# Interface mutations in a minibinder against FliS

The target was the bacterial flagellar secretion chaperone FliS.

Target sequence: MVNAAYAVNAYTQTKVTTAYNPVDLIIMLYDGATDFLEKAATAIKMKEVVVKIKYIDKTMAIIEELLKALNFEVGGEIALNLQNLYLHMMRELVLANAKNDINKINHVISLLRNLREAWVQIRNQV

Starting binder sequence: NEEEEENREFLAYLGAVILALMNLPPGEDEEMAEEILDKAARYIKAYLFEDDLSEEEIEEFKELREEFKELAIEFLKRVQ

All structures and binding outcomes below were predicted by computation, and none was measured.

## Trial 1: leucine 11 to threonine, aspartate 51 to serine

In the starting binder, the first parent, Leu11 on helix 1 lay against target Ala61 and Glu65. Asp51 on helix 2 formed a salt bridge with target Lys54 and a hydrogen bond to Tyr55. Predicted affinity fell sharply, and the variant could not be placed reliably on FliS. Lost nonpolar packing, lost charge pairing or both may have been responsible.

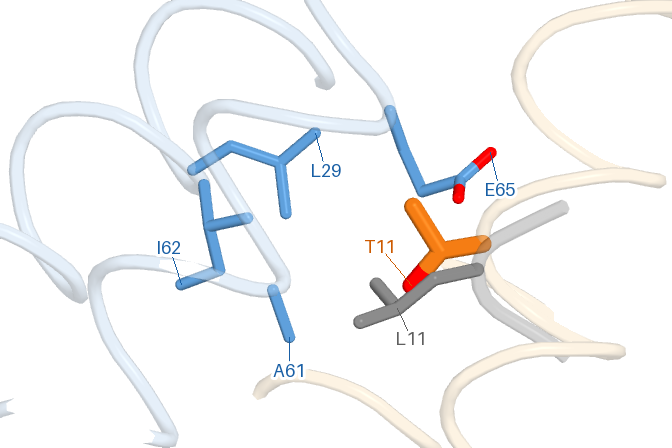
Leucine 11 (gray) to threonine (orange) is overlaid on the parent's pose, with target Ala61 and Glu65 in blue. These views use one predicted model apiece and draw its polar contacts as dashes; the discussion ignores those that don't recur across predictions.

## Trial 2: leucine 19 to valine

Leu19 on helix 1 rested against target Asn71. The mutation was predicted to be harmless but was not kept. Valine touched target Ala69 instead, while binder Asn23 lost its hydrogen bond to target Asn71 and binder Glu34 reached target Tyr20. These changes may have balanced out.

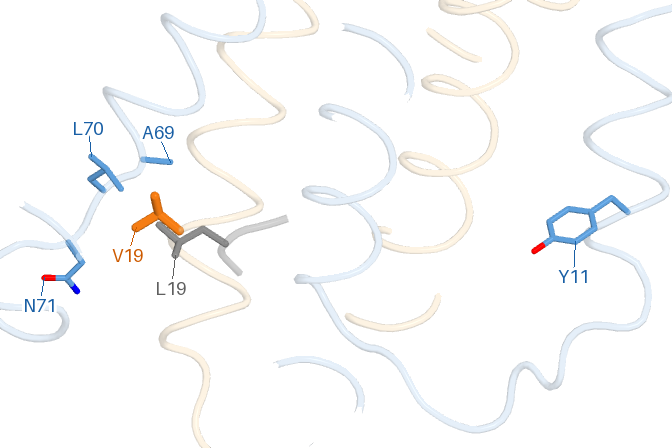
Leucine 19 to valine is shown beside target Ala69, Leu70 and Asn71.

## Trial 3: leucine 37 to arginine

Leu37 on helix 2 contacted target Tyr20, Asn21, Pro22 and Leu25. Predicted affinity hardly moved, and the parent stayed. Arginine still touched Tyr20 and Leu25, suggesting that its long hydrocarbon stem could partly replace leucine.

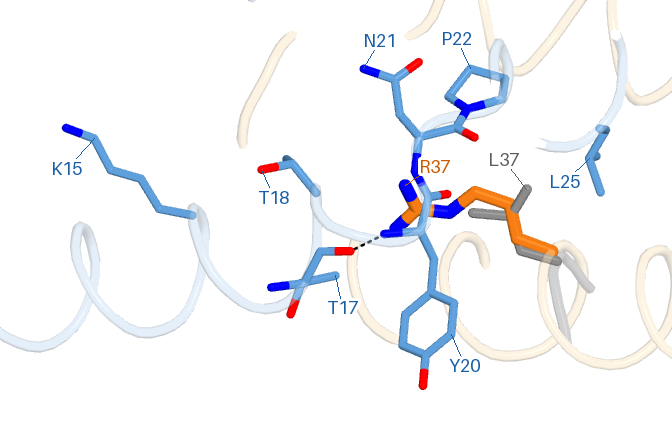
Leucine 37 to arginine is shown with target Tyr20, Asn21, Pro22 and Leu25.

## Trial 4: leucine 19 to aspartate, tyrosine 47 to arginine

Binder Leu19 met target Asn71, and Tyr47 on helix 2 leaned on target Phe36. The pair was computed to be highly unfavorable and left no dependable binding geometry. Both mutations put charges at packing sites, where shedding water was probably costly.

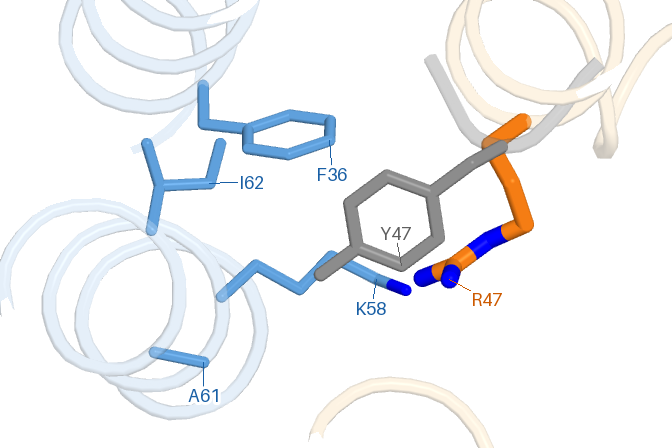
Tyrosine 47 to arginine is shown near target Phe36, Lys58 and Ile62.

## Trial 5: leucine 48 to asparagine

Leu48 on helix 2 covered target Gly32 and Phe36. The mutation was computed to be neutral and was not adopted. Asparagine stayed against Gly32 and hydrogen-bonded to the backbone of target Met28, perhaps offsetting the lost Phe36 contact.

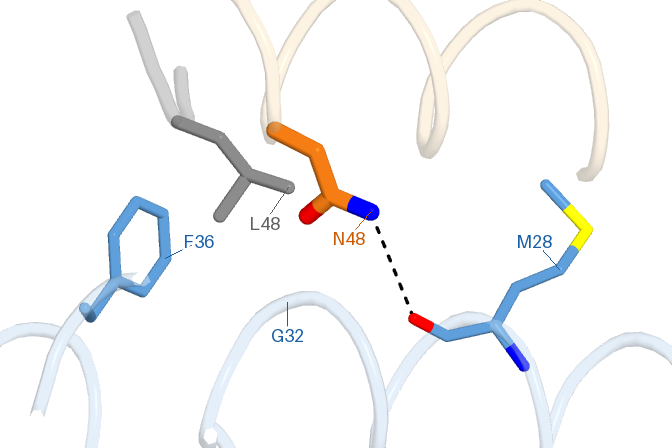
Leucine 48 to asparagine appears with target Met28, Gly32 and Phe36.

## Trial 6: methionine 22 to alanine

Met22 on helix 1 sat against target Pro22 and Val23. Shortening it was expected to reduce affinity. Alanine made no lasting target contact, presumably being too short to reach this nonpolar patch, although binder Ala41 picked up target Tyr20.

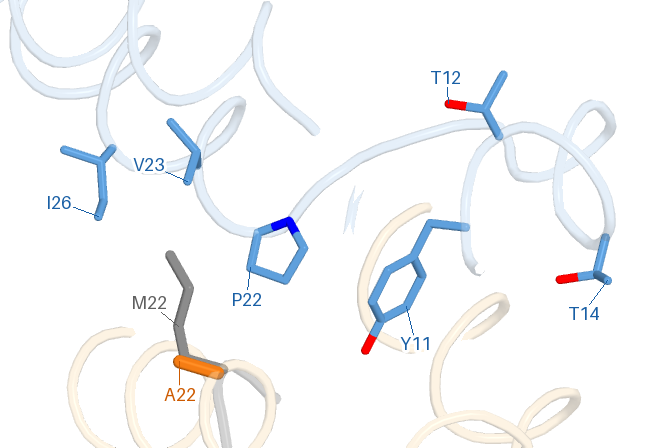
Methionine 22 to alanine is shown near target Pro22, Val23 and Ile26.

## Trial 7: methionine 22 to phenylalanine, glutamate 50 to arginine

Binder Met22 touched target Pro22 and Val23, while Glu50 on helix 2 formed a salt bridge with target Lys58. Together the mutations were predicted to be very harmful, and no reliable complex emerged. Arginine may have repelled Lys58, or the rigid ring may have fitted less well than flexible methionine.

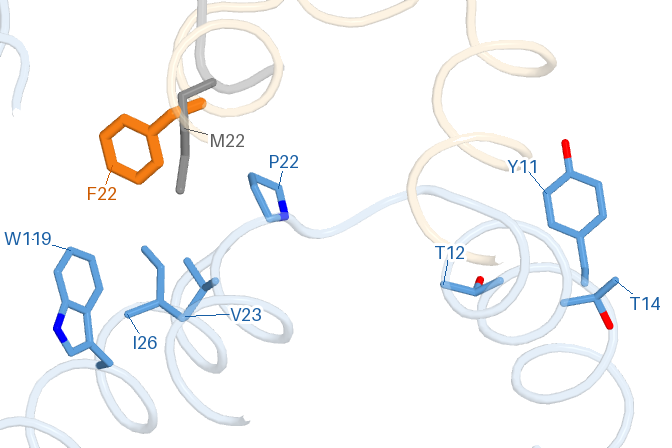
Methionine 22 to phenylalanine appears with target Pro22, Val23 and Trp119.

## Trial 8: aspartate 38 to glutamine, tyrosine 47 to glutamate

On helix 2, Asp38 contacted target Tyr20 and Tyr47 contacted target Phe36. Predicted affinity dropped steeply, leaving the binder's placement uncertain. As in trial 4, a charge had replaced the ring beside Phe36, hinting that the ring mattered, though neither trial isolated it.

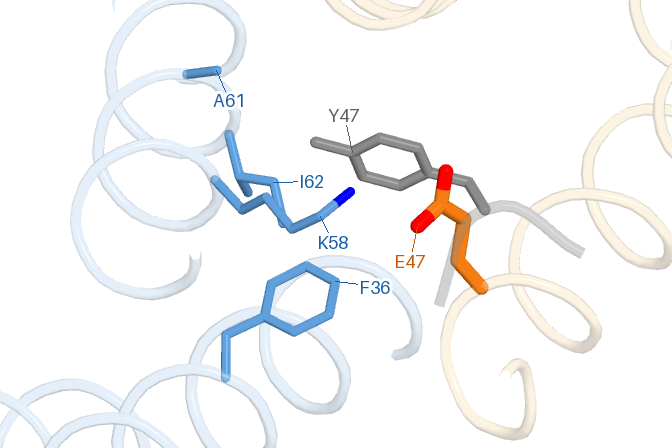
Tyrosine 47 to glutamate is shown near target Phe36, Lys58 and Ile62.

## Trial 9: methionine 22 to valine, aspartate 51 to asparagine

Binder Met22 covered target Pro22 and Val23, and binder Asp51 engaged target Lys54 and Tyr55. The combination was expected to reduce affinity greatly and gave no trustworthy pose. Valine's shorter reach and asparagine's lack of charge were both plausible causes.

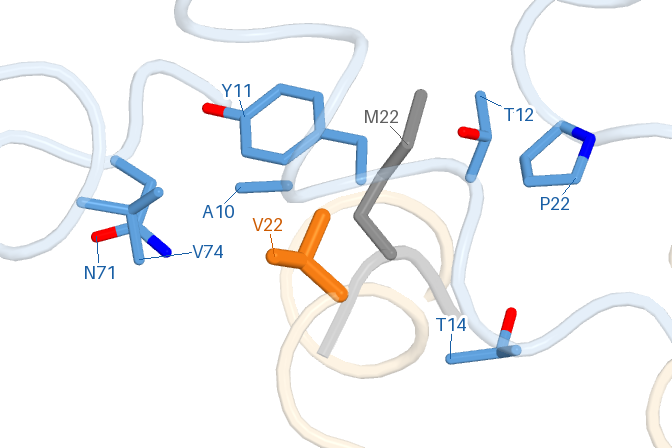
Methionine 22 to valine is overlaid on the parent's pose near target Tyr11, Pro22 and Asn71.

## Trial 10: leucine 48 to isoleucine

Binder Leu48 lay over target Gly32 and Phe36. Predicted affinity rose, and this variant became the parent. Isoleucine kept both contacts, but the binder shifted. Its Glu4 formed a salt bridge with target Lys58, and its Ala12 and Gly15 made backbone hydrogen bonds to target Lys68 and Glu65, respectively. Binder Leu11 left target Ala61. Branching closer to the backbone may have reseated helix 2 and so brought helix 1 within reach of new partners.

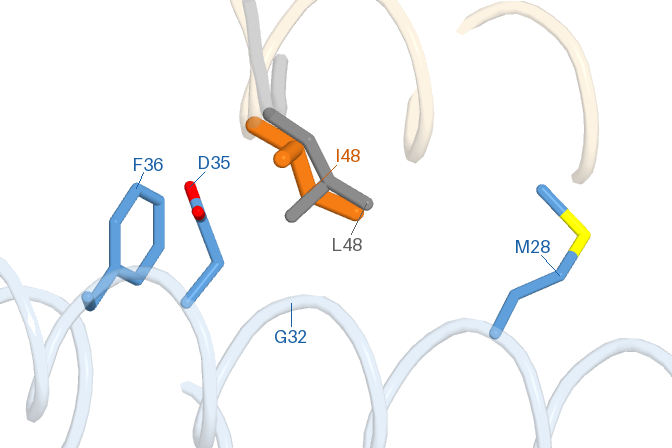
Leucine 48 to isoleucine appears with target Gly32, Asp35 and Phe36.

## Trial 11: alanine 16 to lysine, leucine 37 to arginine

Ala16 on helix 1 only grazed target Lys68, while binder Leu37 contacted target Tyr20, Pro22 and Leu25. The pair was computed to be favorable, and both mutations were carried forward. Lys16 remained marginal. Arg37 lay against Tyr20 and Pro22 and hydrogen-bonded to the Tyr20 backbone, and binder Ala41 also reached that tyrosine. The new bond may have helped, but arginine alone had been neutral in the earlier parent, so neither mutation could take sole credit.

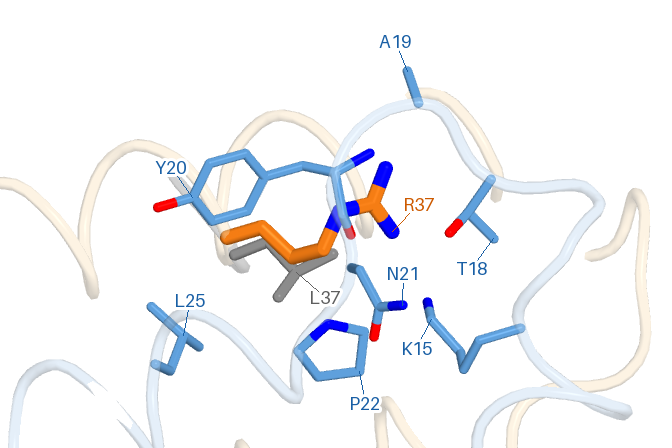
Leucine 37 to arginine is shown beside target Ala19, Tyr20 and Pro22.

## Trial 12: leucine 21 to tyrosine, arginine 37 to lysine

Leu21 on helix 1 touched target Pro22, as did binder Arg37, which also bonded to the backbone of target Tyr20. A large fall in predicted affinity followed, with no well-defined complex. Tyrosine may have crowded Pro22, or lysine may have failed to reproduce arginine's hydrogen bonding.

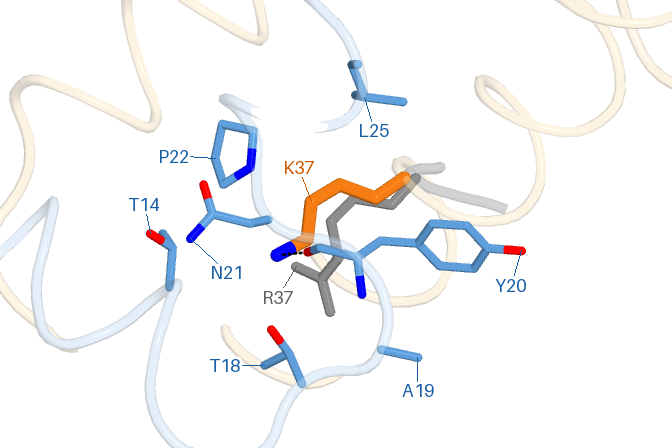
Arginine 37 to lysine appears with target Tyr20, Asn21 and Pro22.

## Trial 13: leucine 14 to isoleucine, glutamate 34 to glutamine

Leu14 on helix 1 nestled against target Leu29 and Glu65, whereas Glu34 on helix 2 had no consistent target partner. The mutations were predicted to be harmful. Gln34 reached target Ala19, but Ile14 only brushed Leu29, and binder Ala12 lost its bond to target Lys68. Looser packing at position 14 was a possible cause, not tested separately.

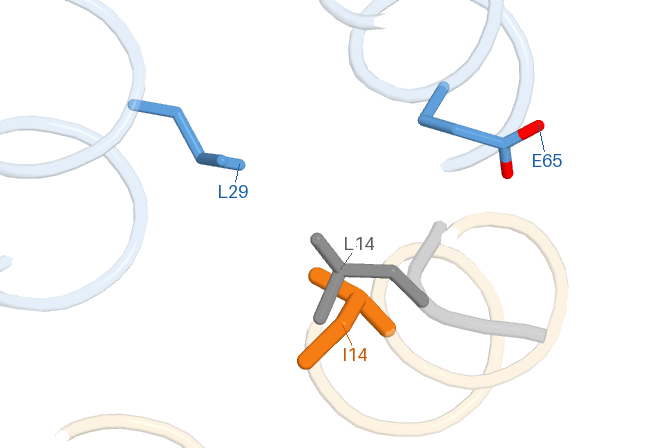
Leucine 14 to isoleucine is shown with target Leu29 and Glu65.

## Trial 14: glutamate 50 to glutamine

Binder Glu50 paired with target Lys58. Removing its charge was computed to be strongly unfavorable. Glutamine scarcely reached Lys58, and helix 1 lost hydrogen bonds to target Glu65 and Lys68 and a contact with Ala69. Gains on helix 2, including a salt bridge from Arg37 to target Asp24, did not compensate. Since glutamine and glutamate are similar in size, the charge probably anchored the pose.

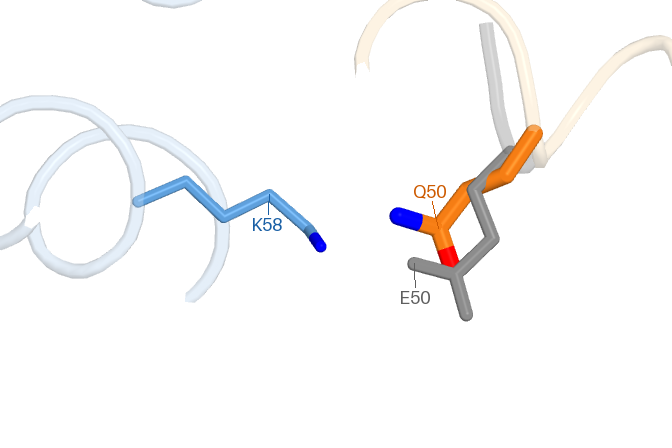
Glutamate 50 to glutamine is shown beside target Lys58.

## Trial 15: leucine 64 to isoleucine

Leu64 on helix 3 had no persistent contact with FliS. The mutation was expected to enhance affinity and joined the parent. Isoleucine also stayed off the target, so the contacts did not explain the gain.

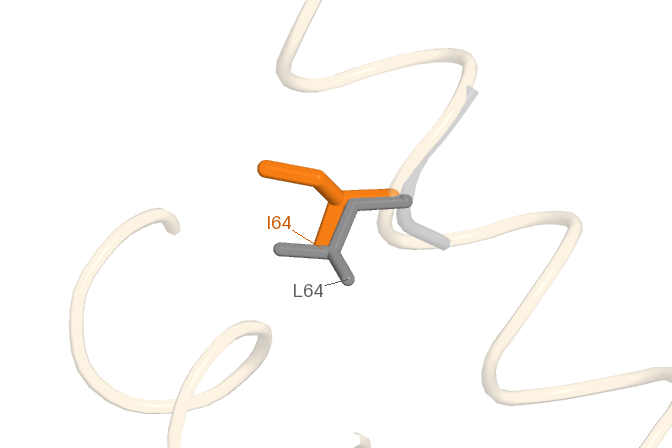
Leucine 64 to isoleucine is shown with the parent overlaid on the variant's pose and no target residue nearby.

## Trial 16: glutamate 66 to lysine

Glu66 on helix 3 also lay outside the interface. Reversing its charge was predicted to be severely harmful. Lysine found no stable target partner, yet binder Glu4, Ala12 and Gly15 lost the polar links gained in trial 10. How the effect reached helix 1 was unclear.

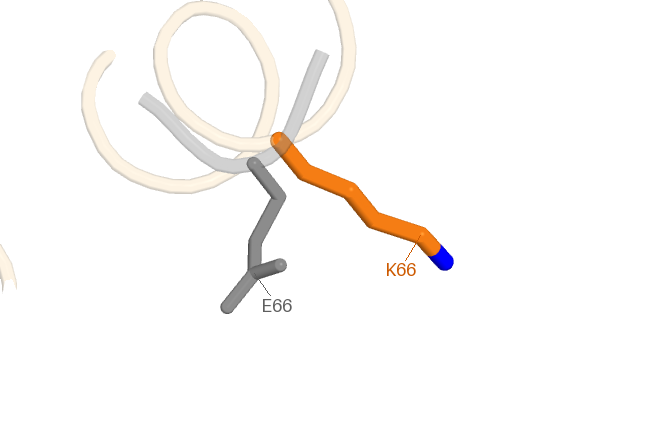
Glutamate 66 to lysine is shown with no target residue close enough to draw.

## The resulting design

The best design came from trial 15 and combined alanine 16 to lysine, leucine 37 to arginine, leucine 48 to isoleucine and leucine 64 to isoleucine. Its predicted affinity was far above that of the start, and its interface was modelled with confidence.

Final binder sequence: NEEEEENREFLAYLGKVILALMNLPPGEDEEMAEEIRDKAARYIKAYIFEDDLSEEEIEEFKEIREEFKELAIEFLKRVQ

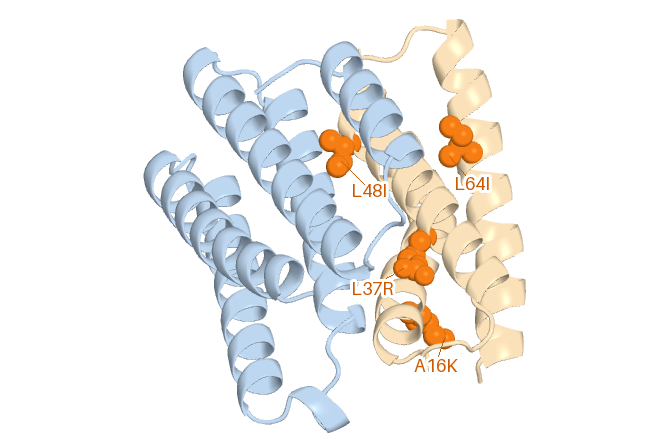
The final complex shows FliS in pale blue, the binder in pale orange and the mutated side chains as orange spheres.

## What FliS wants from a binder

The predictions favored a nonpolar core, with binder Leu14, Ile18, Ala40 and Ile44 covering the patch formed by target Leu25, Ile26, Met28 and Leu29. On one side, binder Leu21 and a long, flexible Met22 met target Pro22. On the other, aromatic Tyr47 and branched Ile48 of the binder met target Phe36. Around this core, the predictions favored acids facing target lysines, most clearly Glu50 opposite Lys58 and probably Asp51 opposite Lys54. Binder position 37 accepted leucine or arginine beside target Tyr20, position 19 tolerated valine, and position 48 tolerated asparagine.

The predictions argued against shortening binder Met22 to alanine, neutralizing Glu50 or reversing the charge of Glu66. Charges at positions 19 and 47, threonine at 11, isoleucine at 14 and tyrosine at 21 also looked risky, but were seen only in paired mutations.